# Side-chain substitutions at a nanobody interface with a DUF2188 protein

The target was a DUF2188 domain-containing protein from Cyanophyceae.

Target sequence: MVKKKKSERPWSYKRAPDGWEVCLDGKSKGIVVKDGPAETPWRWKSLGKSGELHSTRNEAAAALLQAYKER

Starting nanobody, numbered sequentially: EVQLVESGGGVVQPGGSLRLSCAASGFTLGSYMMSWVRQAPGKGPEWVSSINKSGTIILYADSVKGRFTISRDNSKNTLYLQMNSLRPEDTALYYCAKEEDGKEYVDYSSQGTLVTVSS

Backbone model:
Amino acid sequence: MVKKKKSERPWSYKRAPDGWEVCLDGKSKGIVVKDGPAETPWRWKSLGKSGELHSTRNEAAAALLQAYKER
Amino acid sequence: EVQLVESGGGVVQPGGSLRLSCAASGFTLGSYMMSWVRQAPGKGPEWVSSINKSGTIILYADSVKGRFTISRDNSKNTLYLQMNSLRPEDTALYYCAKEEDGKEYVDYSSQGTLVTVSS
């Protein structure tokens, strides 16, 4: 039996002037912005650092959170 | 037709290991961020892990970090979840899901594979 279900991600987005804040437990860990070329427009920024470019917002957010957990 | 089929579940004792597979058909798995989600009996769905297209960005739920390993083999169009040091609270139906960009939730509609951790 095939069932359609959904599960919320551990992070959420909050609109910011330059992009989207990436929040865990309601607290911002940084932002994702769309400032790259058309095929890889997204990158994260946090605490004066910038990440690599990604094709999707969700991948940029995941990269931010991975960097946060590795610090 | 887009289809994801999970396998590798079973009954194991606490401390045991299982390796789950998720075979994709009808789309190129390597073009998508992928996730594992589980649902324990009588409970809501819980996100477990996500992996980006190339496998270089990986996230885990705190409850499984250090015990589970997500991986992908894009040449086989397959996603994996290696589960070690299994606990009774890991008992659930496990589902894989193709992620849609921009959504704060993961949609899935496959049958899942049942993992039961019990003495």

All structures and binding changes described here were computed, and none was measured in the laboratory.

## CDR3 and the tip of CDR2

With E104I, the first trial, the predicted complex seemed far more loosely bound than the starting design, which remained the template (the best design so far). Binder Glu104 had paired backbones with target Arg9, rested against Ser12 and Tyr13, and hydrogen-bonded to the Tyr13 backbone. The variant could not be placed reliably, so a need for polarity here was only an inference.

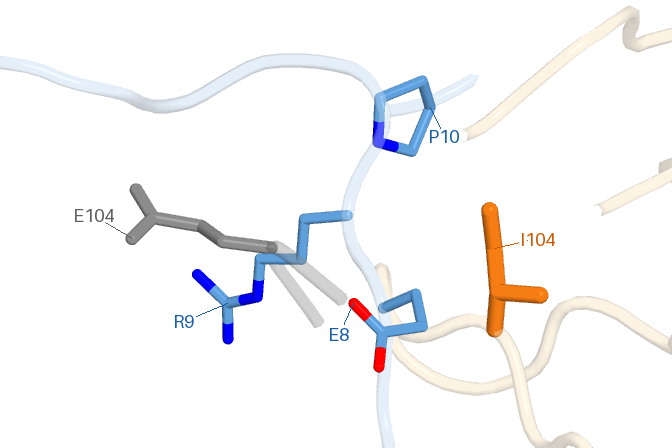
E104I near target Glu8, Arg9 and Pro10, with the old binder overlaid on the new pose (old side chain gray, new orange, target blue). Throughout, dashed lines are the polar contacts of just the one model drawn; the text goes by what most predictions agree on, which may be fewer bonds.

As for D101W with Y108D, the binder was predicted to bind far worse. Its Asp101 had hydrogen-bonded to the backbone of target Arg57 and Asn58, while its Tyr108 had lain along target Lys5 and Lys6. No trustworthy pose emerged, and neither mutation could be blamed alone.

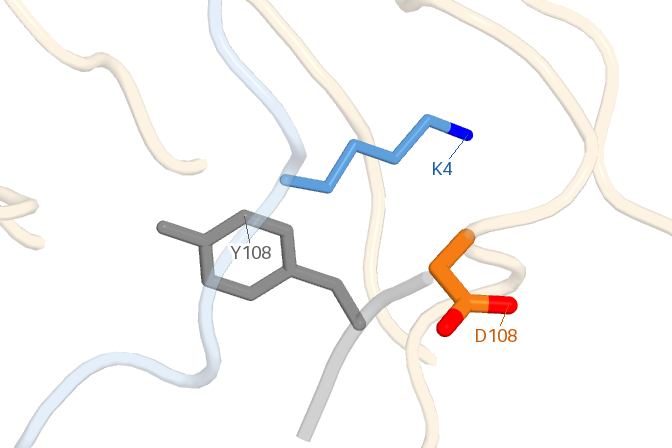
Y108D near target Lys4, with the old binder overlaid on the new pose.

The K53Y variant was modelled as neither stronger nor weaker than the template and was set aside. Tyrosine still touched target Glu59 but gave up lysine's salt bridge to it and hydrogen bonds to target Ser55 and Glu59, suggesting that these were dispensable.

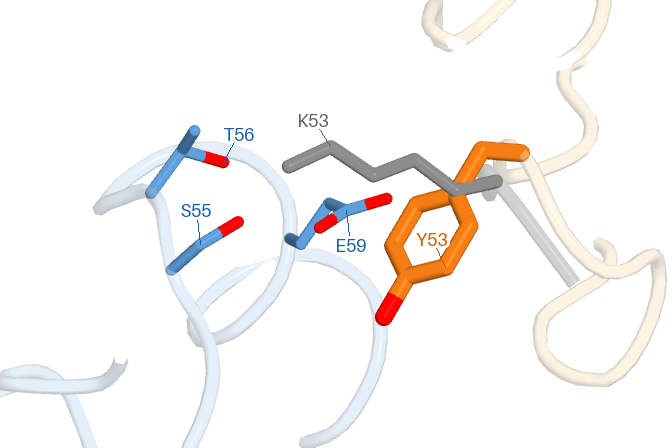
K53Y beside target Ser55, Thr56 and Glu59.

V106W was predicted to come out ahead and became the template. Binder Val106 had paired backbones with target Ser7, whereas Trp106 paired with target Lys5 and lay against Ser7 and Arg9. The large indole apparently favored a shifted strand register. Binder Val2 and Leu4 also reached target Val2, while several framework contacts with target Ser7 disappeared.

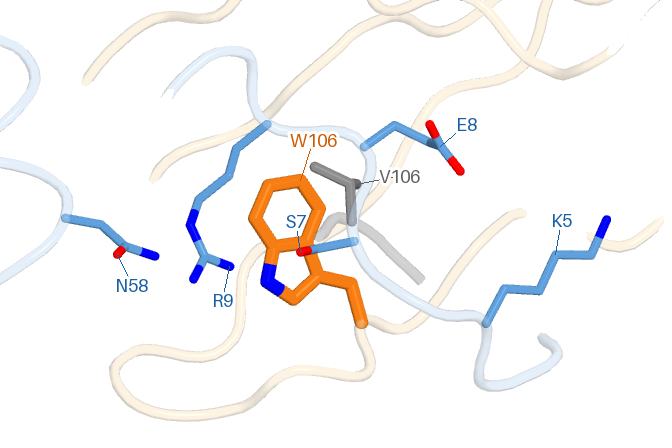
V106W among target Lys5, Ser7, Glu8, Arg9 and Asn58, with the old binder overlaid on the new pose.

The variant combining E100D and D107P was expected to bind less avidly than the template. Binder residue 100 only grazed target Asn58 in either form. Binder Pro107 lost aspartate's salt bridge to target Lys4 and contact with target Val2, making it the likelier cause, although this trial did not isolate it.

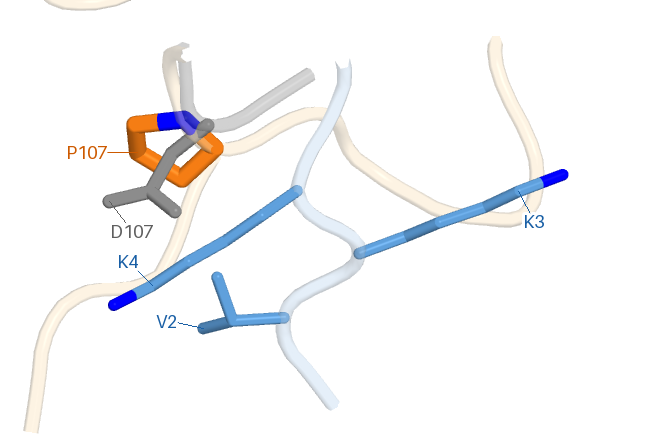
D107P beside target Val2, Lys3 and Lys4.

With K53P and G102F, the modelled complex seemed more tightly bound, and both were carried forward. Binder Gly102 had scarcely reached target Arg57, whereas Phe102 settled against target Trp20, Trp42 and Arg57, a surface suited to an aromatic ring. Binder Pro53 lost lysine's hydrogen bonds and merely brushed target Glu59, which gained a hydrogen bond from binder Asn52. The aromatic packing was a plausible explanation, but the mutations were not separated.

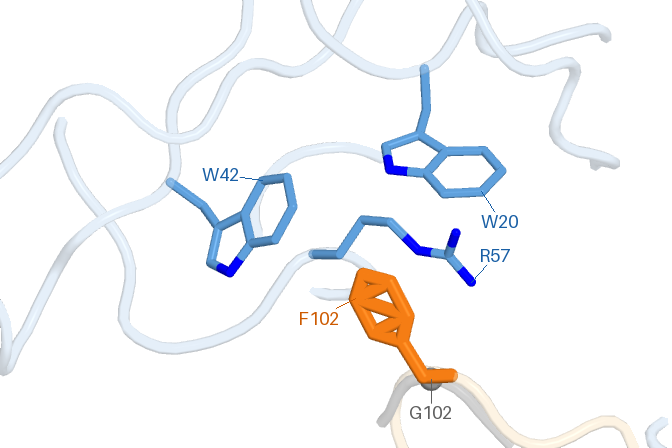
G102F beside target Trp20, Trp42 and Arg57.

## Along the target's N-terminal segment

As for D107P alone, the binder ended up binding worse in the prediction. The salt bridge to target Lys4 was again lost, as was the packing of binder Val2 and Leu4 on target Val2. Proline has neither a charge nor a backbone NH, and probably suited this lysine-rich strand poorly.

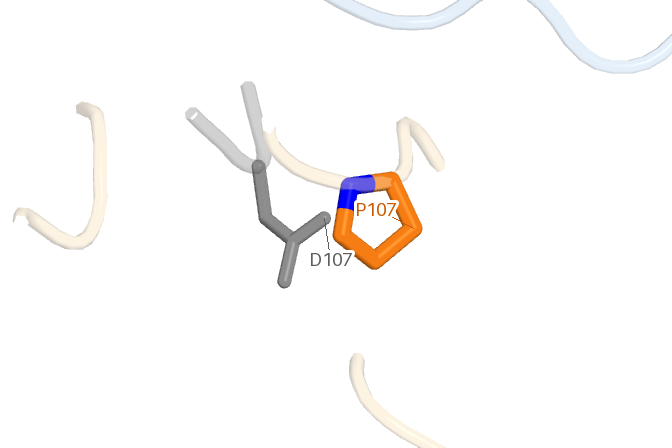
D107P, with the old binder overlaid on the new pose.

The E104G variant, built from the same template, was the weaker predicted binder. Binder Glu104 had by now paired backbones with target Ser7, which glycine hardly touched. Added flexibility or the lost charge may have loosened this pairing.

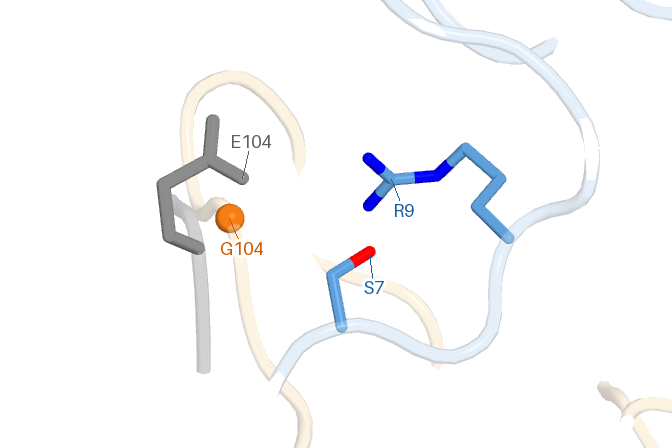
E104G near target Ser7 and Arg9.

If tested, P53E with E104D would be expected to fall behind the template. Binder Asp104 kept the backbone bond to target Ser7. Binder Glu53, however, pressed a negative charge against target Glu59, where proline had made little contact, suggesting repulsion.

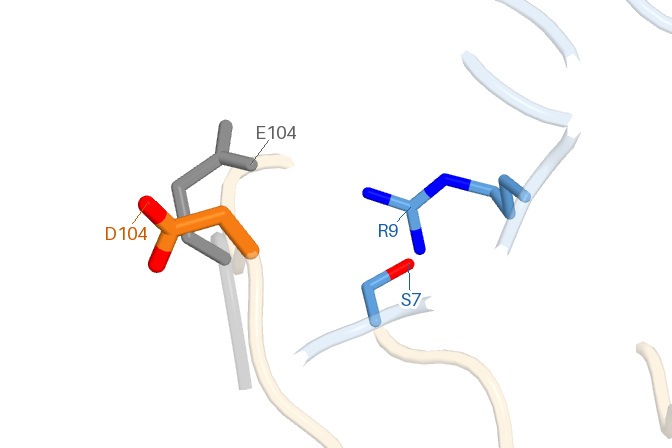
E104D in the double mutant, near target Ser7 and Arg9.

E104D alone was predicted to bind more avidly and became the template, implicating P53E in the preceding loss. The backbone bond to target Ser7 persisted, binder Asp101 gained a hydrogen bond to target Asn58, and binder Tyr105 left target Lys5 and Lys6. These contacts did not clearly explain the gain, although a shorter acid may have fitted this basic region better.

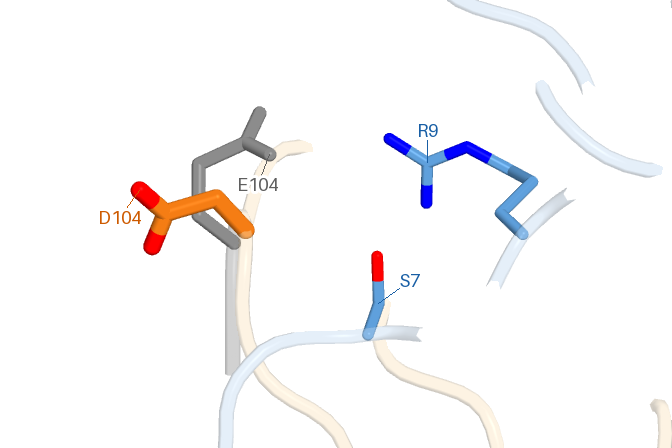
E104D alone, near target Ser7 and Arg9.

With Y108A, the computed complex seemed more loosely bound. Binder Tyr108 had paired backbones with target Lys3, leaned on Lys5, and hydrogen-bonded to the backbone of Lys6 and Glu8. Alanine kept only a glancing contact with target Lys3, presumably because the ring and hydroxyl had held this segment in place.

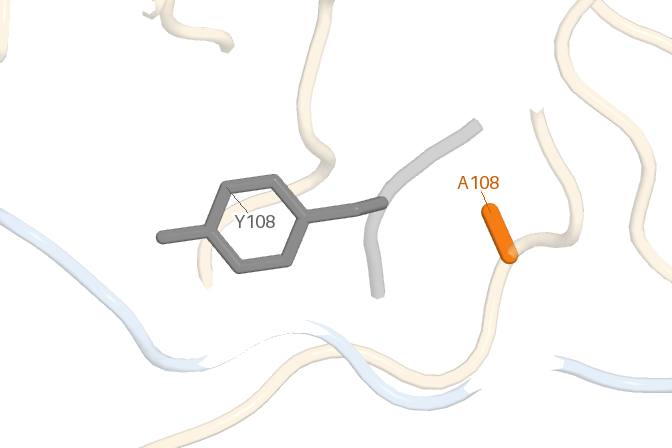
Y108A, with the old binder overlaid on the new pose.

As for D107P on the Asp104 template, predicted binding was far worse. The aspartate's contacts with target Val2 and Lys4 vanished, and proline found no lasting partner. Binder Glu99 gained a salt bridge to target Arg9, which evidently did not compensate.

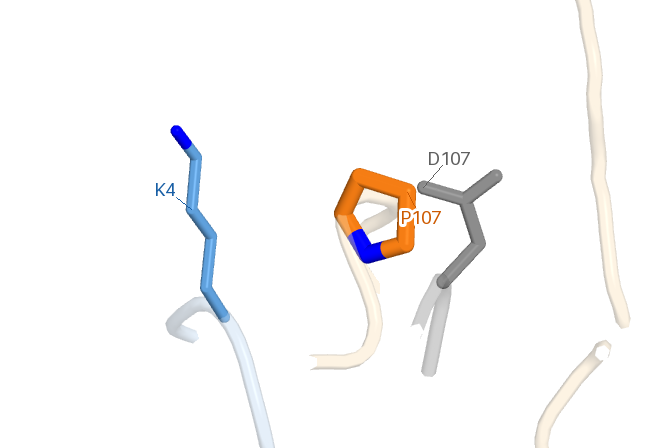
D107P near target Lys4, with the old binder overlaid on the new pose.

## The helical face and the base of CDR3

The L59M variant was modelled as a far weaker binder than the template. Binder Leu59 had nestled among target Trp11, Ala62, Leu65 and Gln66, and methionine retained all but Gln66. That small difference hardly explained so large a penalty, though branched leucine may have fitted the patch better than a flexible chain.

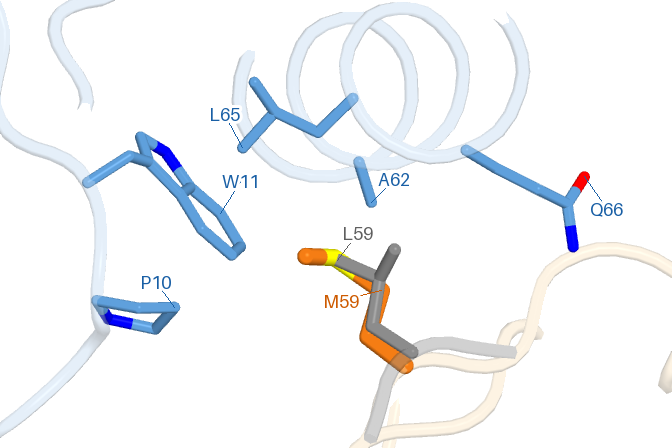
L59M among target Pro10, Trp11, Ala62, Leu65 and Gln66.

T56L was predicted to come out far behind the template. Binder residue 56 kept its backbone hydrogen bond to target Gln66, so local contacts offered no explanation. Farther away, binder Val2 and Leu4 parted from target Val2, and binder Trp106 from target Glu8, hinting at a shifted pose.

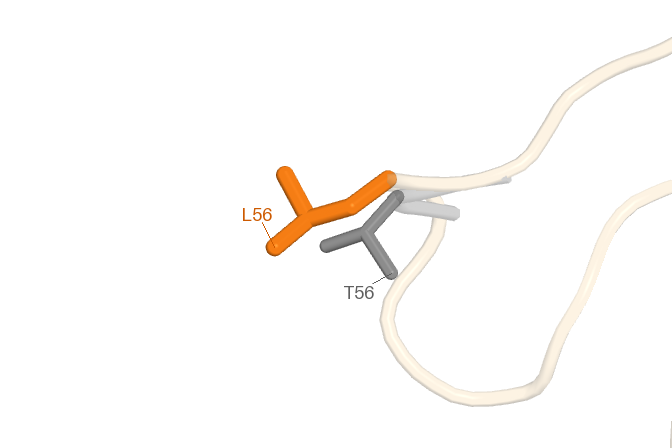
T56L in the binder.

The L59Q variant was expected to bind far less avidly, and no reliable pose was obtained. A polar amide was probably a poor substitute for leucine against target Trp11, Ala62 and Leu65. Together with L59M, this suggested that both shape and hydrophobicity mattered.

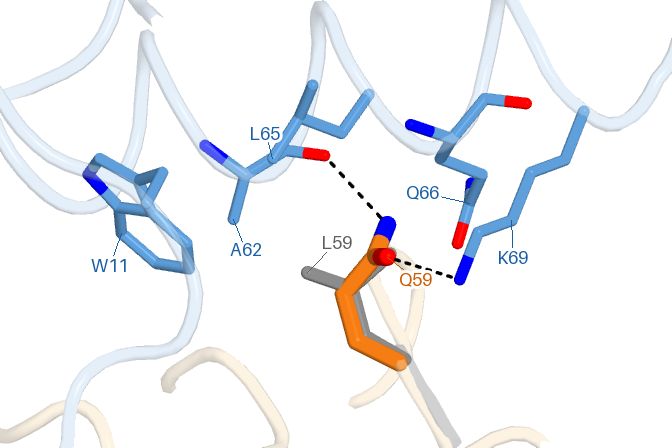
L59Q with target Trp11, Ala62, Leu65, Gln66 and Lys69.

With D101E, the predicted complex seemed more loosely bound. Binder Asp101 had hydrogen-bonded to the backbone of target Arg57 and Asn58 at the start of a helix, where exposed NH groups suit a carboxylate. Glutamate kept the Arg57 bond but lost Asn58, and binder Phe102 lost target Trp20. The extra methylene apparently misplaced the charge.

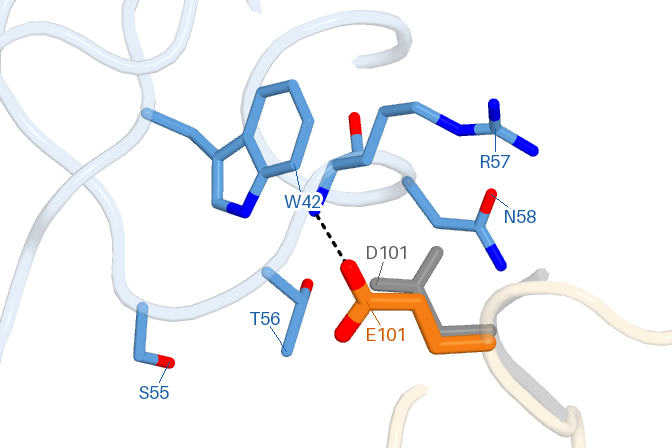
D101E among target Trp42, Ser55, Thr56, Arg57 and Asn58.

As for Y108T, the binder was computed to bind worse. Threonine only skimmed target Val2 and Lys3, losing tyrosine's hydrogen bonds and its packing on target Lys5. Like alanine, it was probably too short, even with a hydroxyl.

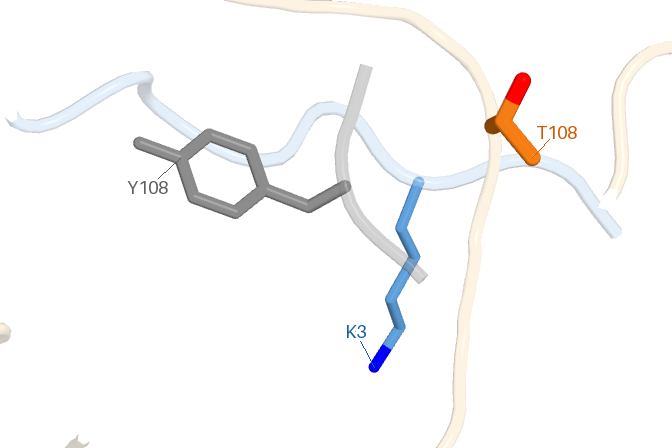
Y108T near target Lys3, with the old binder overlaid on the new pose.

## The complete interface

The best design carried K53P, G102F, E104D and V106W. It was predicted to bind far better than the starting nanobody, with moderate confidence in the modelled interface.

Final sequence: EVQLVESGGGVVQPGGSLRLSCAASGFTLGSYMMSWVRQAPGKGPEWVSSINPSGTIILYADSVKGRFTISRDNSKNTLYLQMNSLRPEDTALYYCAKEEDFKDYWDYSSQGTLVTVSS

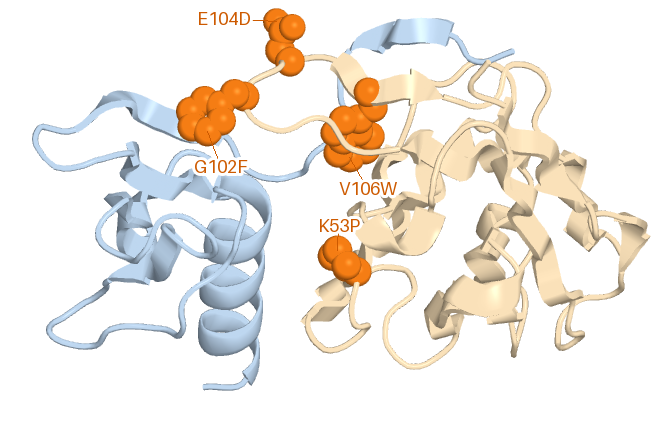
The final complex, with the target pale blue, the binder pale orange and the side chains that differ from the start as orange spheres.

The predictions favored a binder that engaged both the target's N-terminal segment and its helix. Along that segment, they favored a short acid at binder position 104, tryptophan at 106, aspartate at 107 facing target Lys4, and tyrosine at 108. On the helix, they favored leucine at binder position 59 and aspartate at 101. Binder Phe102 appeared to suit the patch formed by target Trp20 and Trp42, although it was assessed only alongside Pro53.

The binder changes disfavored by the predictions were an acid at 53, leucine at 56, methionine or glutamine at 59, a longer acid at 101, isoleucine or glycine at 104, proline at 107 and small residues at 108. Even conservative exchanges altered predicted binding, so the models favored matching side-chain length and shape as closely as charge.